# Nanobody replacements against ribosomal protein L19

## The starting interface

The starting design was a 122-residue nanobody (VHH) that lay across several strands and a loop of 50S ribosomal protein L19 from candidate-phyla bacteria. All structures and binding effects described here were computed, and none was measured.

Target sequence: MEEFTPGDKVKVSYKIKEEGKERTQPFEGILIAQKGAGISKTITVRKIGALGIGVERIFPLSSPNLEKIEVVKKGQARRAKLYHLRQGK

Starting nanobody: QVQLVESGGGLVQPGGSLRLSCAASGFLSSIDDMGWYRQAPGKQRELVARFIDESNTDYADSVKGRFTISGDNAKNTVYLQMNSLKPEDTAVYYCNAADYDFGLRVRRTDYWGQGTQVTVSS

Structure prediction before any mutation:
Amino acid sequence: MEEFTPGDKVKVSYKIKEEGKERTQPFEGILIAQKGAGISKTITVRKIGALGIGVERIFPLSSPNLEKIEVVKKGQARRAKLYHLRQGK
Amino acid sequence: QVQLVESGGGLVQPGGSLRLSCAASGFLSSIDDMGWYRQAPGKQRELVARFIDESNTDYADSVKGRFTISGDNAKNTVYLQMNSLKPEDTAVYYCNAADYDFGLRVRRTDYWGQGTQVTVSS
Repeated sequence: MEEFTPGDKVKVSYKIKEEGKERTQPFEGILIAQKGAGISKTITVRKIGALGIGVERIFPLSSPNLEKIEVVKKGQARRAKLYHLRQGK
Repeated sequence: QVQLVESGGGLVQPGGSLRLSCAASGFLSSIDDMGWYRQAPGKQRELVARFIDESNTDYADSVKGRFTISGDNAKNTVYLQMNSLKPEDTAVYYCNAADYDFGLRVRRTDYWGQGTQVTVSS
């Protein structure tokens, strides 16, 4: 059962505190790395921010402030390479 | 280490338009989102619009359909286009930029401009 892999576009929803209230903030970008195992497992996501500058965030998967991770779009480069290997080999 | 300078406020008649600008300088690669807040006399500051990324923008219900937040990468500037202005929109408008702590935390740092006055007189 597949959840997400590097190359996928993911939307990370996490809690932030703003003016005494909690709200959920999205961080939507390309999953570029996964590191660690168990409670130390993290993912790194890269997006283009409000001023058009790249922004990278590391999210601990066991964080109580992490509400969910959604796959918005599967990584096409990895799938395209697999199809080419099947076709041309 | 981020500085924000707002401009474009002023006095307009009801139904009029203004475009606010927020020019950013300094270490910009740490900025995750930008937005506009406003504060009327005797009231708490409230969100007007937030630009998180190309797919994620928030607007206060009171301004939806009338205000549009946008950016200009070439000028490191975020804009708030305000149309169909009402007396209730009278406030000081503040530009905000935010950086996040990756490690399970709320926002690490908020940067604020000094504010620009918008007055809509009947």

Residues are numbered sequentially along each chain, not by an antibody scheme. The binder's Ala24, Leu28, Met34 and Phe51 covered a hydrophobic patch formed by the target's Ala50, Leu51 and Ile53. Polar links ran from binder Asp33 to target Gln25, Tyr37 and Arg50 to Glu18, Asn56 to Glu28, and Asp99 to Arg57. Each variant was compared with the reference, the best design so far, which was initially this one.

## The CDR loops across the target's strands

With R50N/F102D, the binder's engagement with the target was predicted to be impaired. Binder Arg50 had formed a salt bridge with target Glu18 and rested against Arg23, whereas the shorter, neutral Asn only grazed Arg23 and Gln25. In CDR3, Phe102 had brushed target Arg57, Ile58 and Pro60, and Asp found no lasting partner. Losing the salt bridge may have outweighed relief from the neighboring positive charge, but the two replacements were not separated.

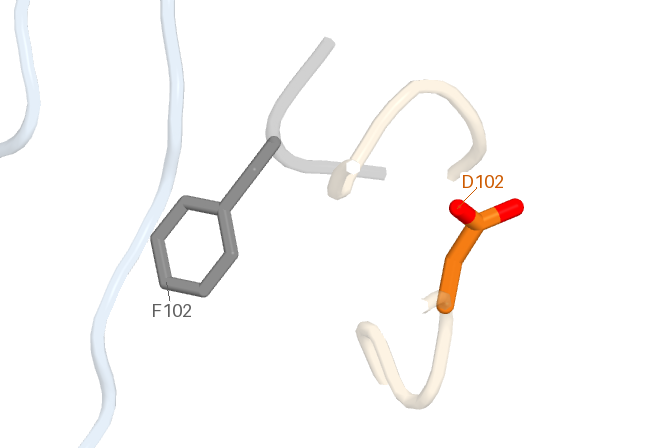
F102D with the old binder laid onto the new pose, the old side chain gray and the new orange; target residues, blue in these close-ups, are too distant to be drawn. Dashes in these pictures mark polar contacts in a single prediction; the discussion ignores those that don't recur across predictions.

M34W/I52E/F102M was a large predicted loss for binding. No reliable pose emerged, so only the old contacts offered clues. Binder Met34 had lain against target Ala50 and Leu51, Ile52 against Gln25 and Pro26, and Phe102 loosely near Arg57. A bulky Trp or a newly charged Glu might have fitted poorly, though no single replacement could be blamed.

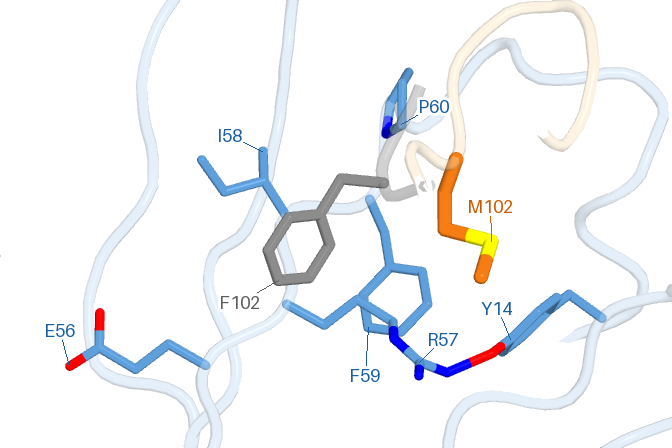
F102M with target Tyr14 and the stretch from Glu56 to Pro60.

Per the model, I52N probably did not alter affinity. The binder traded Ile52's packing against target Gln25 and Pro26 for a hydrogen bond from Asn to Lys47. This CDR2 position evidently accepted a small polar side chain.

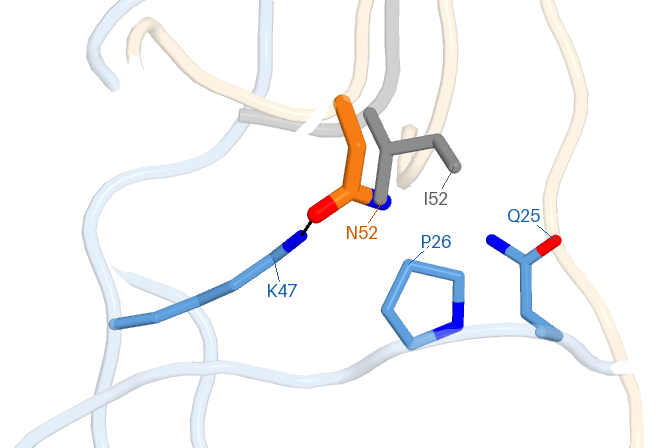
I52N with target Gln25, Pro26 and Lys47.

Given N56V/L104N/V106I, the model expected greatly diminished binding and could not place the binder reliably. Binder Asn56 had rested on target Pro26 and hydrogen-bonded to Glu28, a bond that Val's side chain cannot make. Leu104 had had no stable partner and Val106 had only skimmed target Lys17, so their contacts explained little.

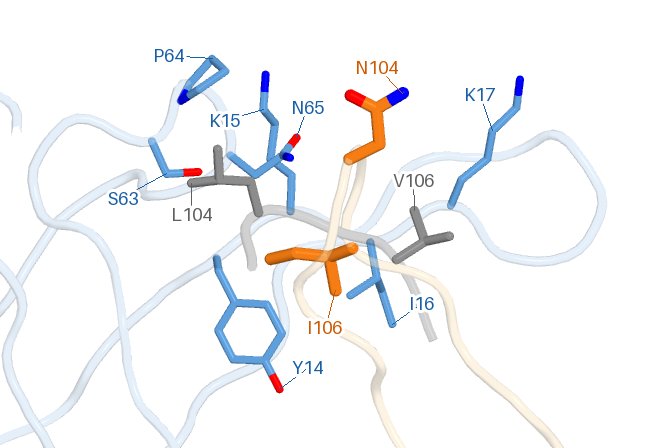
V106I and L104N with target Tyr14 to Lys17 and Ser63 to Asn65.

The D33Q variant's predicted affinity stayed about level with the reference. Like Asp, the longer, neutral Gln hydrogen-bonded to target Gln25, which suggested that this CDR1 contact did not need a charge.

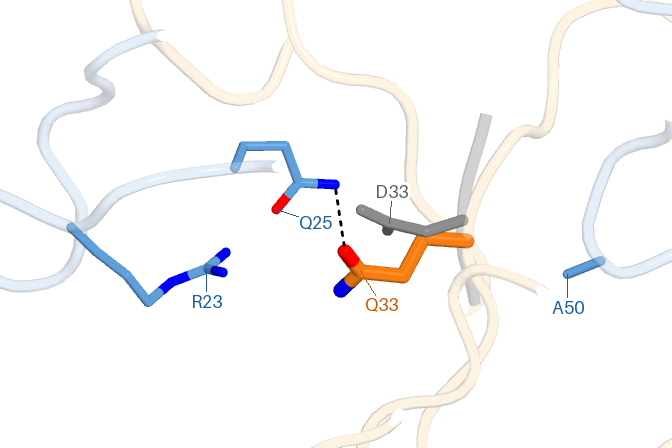
D33Q with target Arg23, Gln25 and Ala50.

## CDR1 and CDR2 around target Gln25 and Ala50

With I31L/I52L, the binder was predicted to bind worse. Binder Ile31 had just reached target Val55, and Leu31 was similarly peripheral. Leu52 kept the packing against target Gln25 and Pro26 and added a backbone hydrogen bond to Lys47. These contacts did not account for the decline.

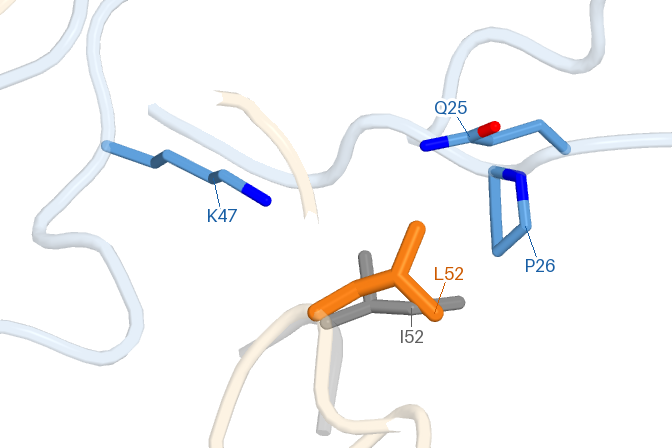
I52L with target Gln25, Pro26 and Lys47.

When the binder took on L28Q, its modelled engagement was preserved. Binder Leu28 had covered target Leu51 and Ile53, while the polar Gln made no persistent contact. The binder's own Phe27 took over both partners, which may have compensated. None of the replacements so far was carried forward.

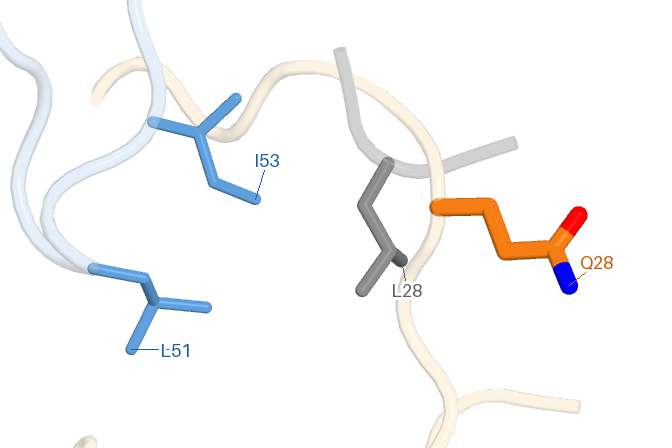
L28Q with target Leu51 and Ile53.

I52N/S55N/Y100T was a predicted gain for binding and became the reference. Binder Asn52 stayed against target Pro26 and formed a backbone hydrogen bond to Lys47. Ser55 had hardly reached target Glu28, but the longer Asn hydrogen-bonded to it. In CDR3, Tyr100's packing on target Ile16 and Gln25 gave way to a backbone hydrogen bond from Thr100 to Arg57, and binder Arg108 settled against Ile16. Since I52N alone had been neutral, the gain probably involved the other replacements or the combination.

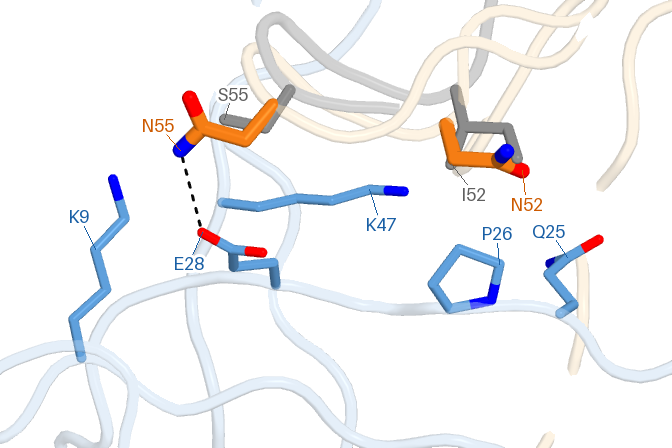
I52N and S55N with target Lys9, Gln25, Pro26, Glu28 and Lys47.

Per the model, F51Y probably boosted affinity, and it was carried forward. Both rings lay against target Ala50, and no hydrogen bond to the target appeared for the added hydroxyl. Elsewhere, binder Asp32 gained a hydrogen bond to target Gln25, while Asp33 exchanged its own for a salt bridge with Arg23. The benefit may therefore have come indirectly, through a shift in CDR1.

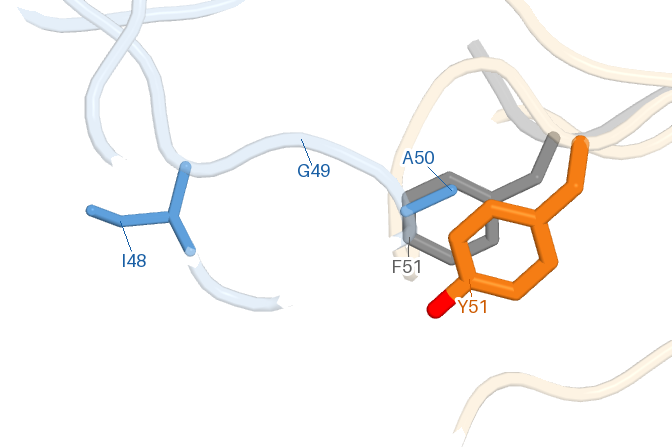
F51Y with target Ile48, Gly49 and Ala50.

Given D33Q/D110N, the model expected improved binding, and both replacements entered the reference. Binder Gln33 gave up the salt bridge with target Arg23 but hydrogen-bonded to both Arg23 and Gln25. Asp110 had sat near the like-charged target Glu18, whereas Asn110 made no regular contact. Removing that repulsion plausibly helped, although D110N was never tried alone and D33Q had been neutral only in an earlier background.

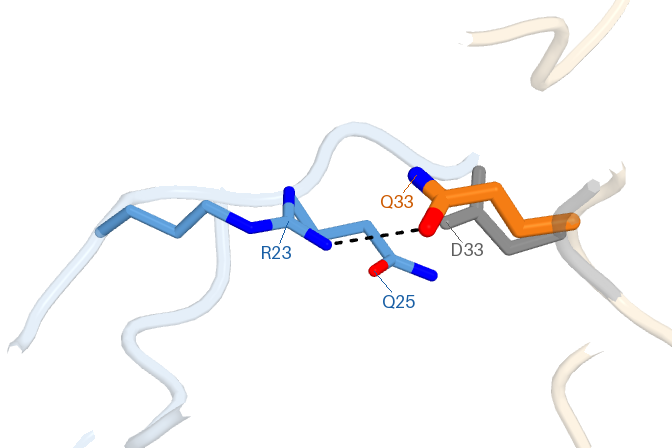
D33Q with target Arg23 and Gln25.

## The CDR3 tip at target Tyr14

The F102K variant's predicted affinity sank far below the reference. By now, binder Phe102 nestled against target Tyr14, Arg57 and Phe59, with its backbone hydrogen-bonded to Tyr14. Lys held none of these contacts, and the salt bridge from binder Asp99 to target Arg57 also disappeared. An aromatic ring probably suited this site far better than a flexible positive side chain beside an arginine.

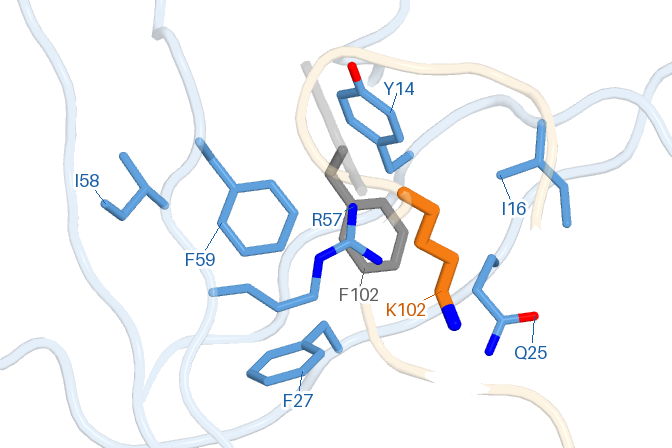
F102K with target residues including Tyr14, Phe27, Arg57 and Phe59.

With G103T, the binder was expected to bind worse. Binder Gly103 had made a backbone hydrogen bond to target Tyr14, whereas Thr only grazed Tyr14, Pro60 and Ser63. The branched side chain may have denied the loop the shape or close approach that Gly allowed.

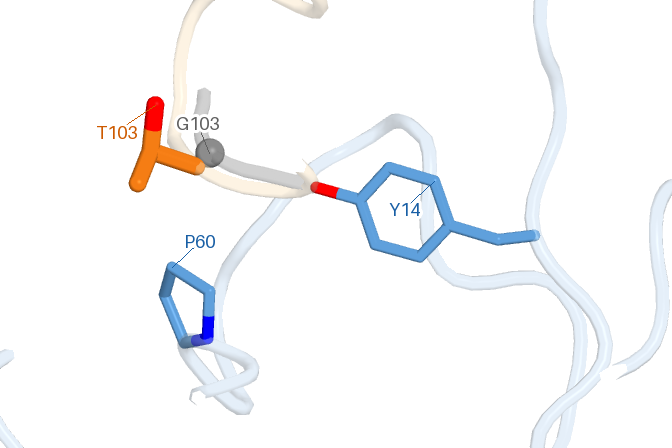
G103T with target Tyr14 and Pro60.

## CDR2 and Met34 around target Glu28 and Ala50

When the binder took on Y51D/N56D, its predicted engagement was severely impaired. Binder Asp51 scarcely reached target Ala50, which the Tyr ring had covered. Asn56 had hydrogen-bonded to both target Lys11 and Glu28, while Asp56 formed a salt bridge with Lys11 but lost Glu28 and Pro26. Binder Asn55 also let go of Glu28. Reduced hydrophobic cover and added negative charge near that glutamate could both have contributed.

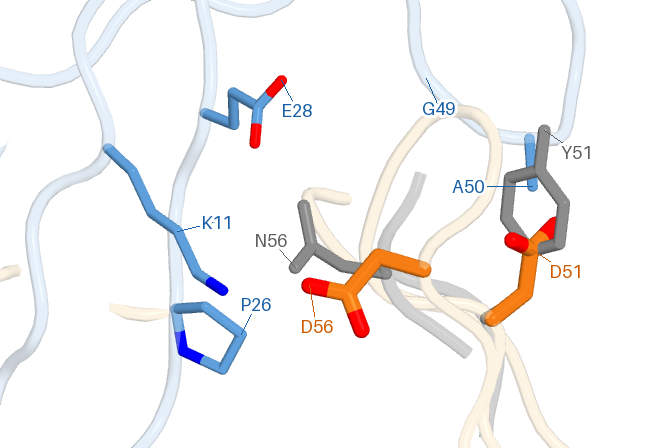
N56D and Y51D with target Lys11, Pro26, Glu28, Gly49 and Ala50.

M34V/Y51F was a large computed loss for binding. Binder Met34 had spanned target Ala50 and Leu51, but the shorter Val reached only Ala50. Phe51 still lay against Ala50, yet reversed a replacement that had helped on its own, so the loss could not be assigned to Val alone.

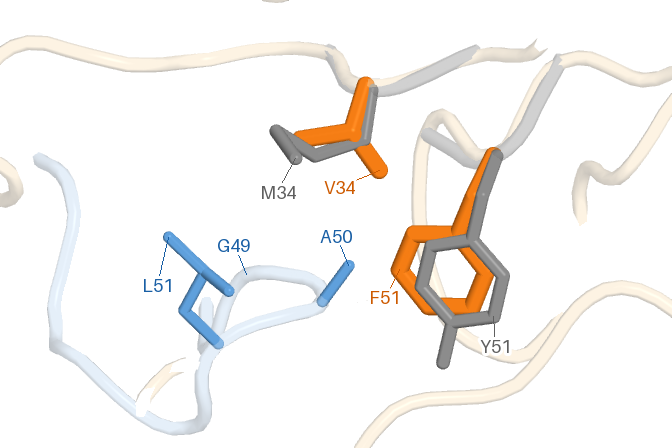
M34V and Y51F with target Gly49, Ala50 and Leu51.

Per the model, D53E/N56H/R108Q probably lowered affinity sharply. Binder Glu53 gained a salt bridge with target Lys47 but pressed against Glu28, whose like charge Asp53 had only been near. His56 kept the hydrogen bond to target Glu28 and lost the one to Lys11. Arg108 had rested on target Ile16, formed a salt bridge with Glu18 and hydrogen-bonded to Gln25, whereas Gln108 made only glancing contacts. The binder's CDR3 also lost backbone hydrogen bonds to target Tyr14 and Asn65.

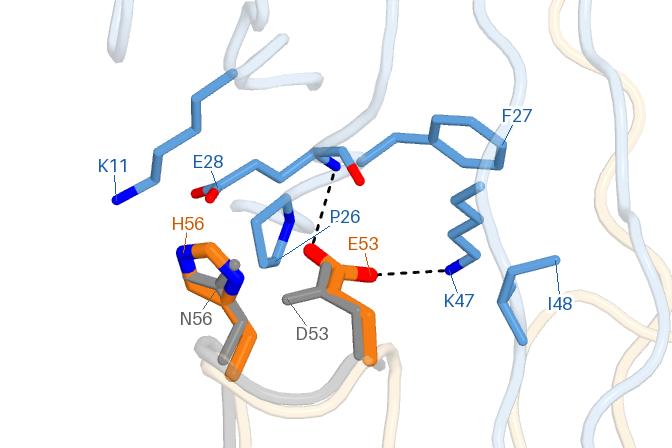
D53E and N56H with target Lys11, Pro26 to Glu28, Lys47 and Ile48.

Given D53E alone, the model expected much diminished binding and found no dependable pose. Binder Asp53 already lay near target Glu28, and the longer Glu may have worsened the repulsion or crowding. This replacement could thus have accounted for much of the preceding variant's loss.

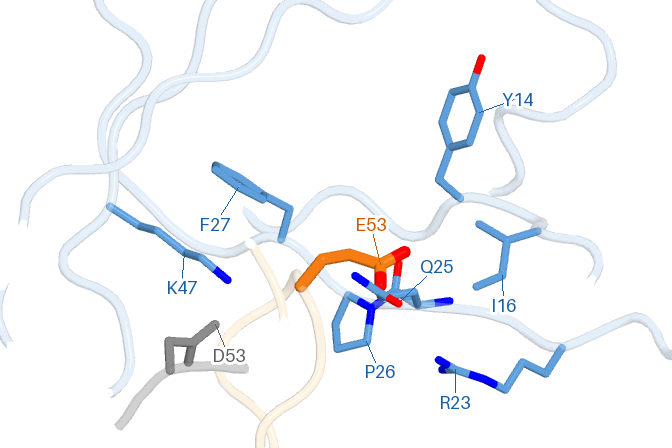
D53E laid onto the earlier design's pose, with target residues including Gln25, Pro26, Phe27 and Lys47.

## What the target wants from a binder

The best design carried D33Q/F51Y/I52N/S55N/Y100T/D110N. Its interface was modelled with confidence, and its predicted binding was far better than that of the start.

Final nanobody: QVQLVESGGGLVQPGGSLRLSCAASGFLSSIDQMGWYRQAPGKQRELVARYNDENNTDYADSVKGRFTISGDNAKNTVYLQMNSLKPEDTAVYYCNAADTDFGLRVRRTNYWGQGTQVTVSS

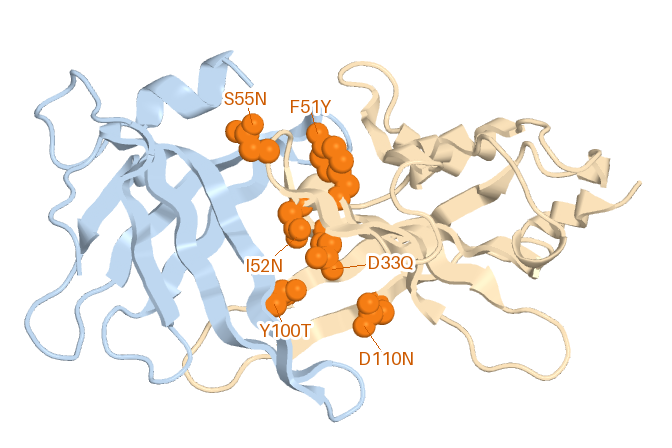
The whole final complex, with the target pale blue, the binder pale orange and the side chains that differ from the start as orange spheres.

The predictions favored hydrophobic cover for the target's Ala50 and Leu51, supplied by binder Met34 and Tyr51. At the CDR3 tip they favored aromatic Phe102 against target Tyr14, Arg57 and Phe59, followed by Gly103. These preferences were clearest at 51, 102 and 103, where single replacements were compared.

Along the polar strands, and with less certain individual contributions, they favored neutral amides: binder Gln33 for target Arg23 and Gln25, Asn52 beside Pro26, and Asn55 and Asn56 for Glu28. The best design also paired binder Arg50 and Arg108 with target Glu18, kept nearby position 110 neutral, and met target Arg57 with Asp32, Asp99 and the backbone of Thr100.

The predictions disfavored Lys at binder position 102, Thr at 103 and Glu at 53. Variants that replaced Met34, Arg50, Asn56 or Arg108 also fared worse, though always with other replacements present. A new salt bridge did not rescue variants that gave up established packing and hydrogen bonds.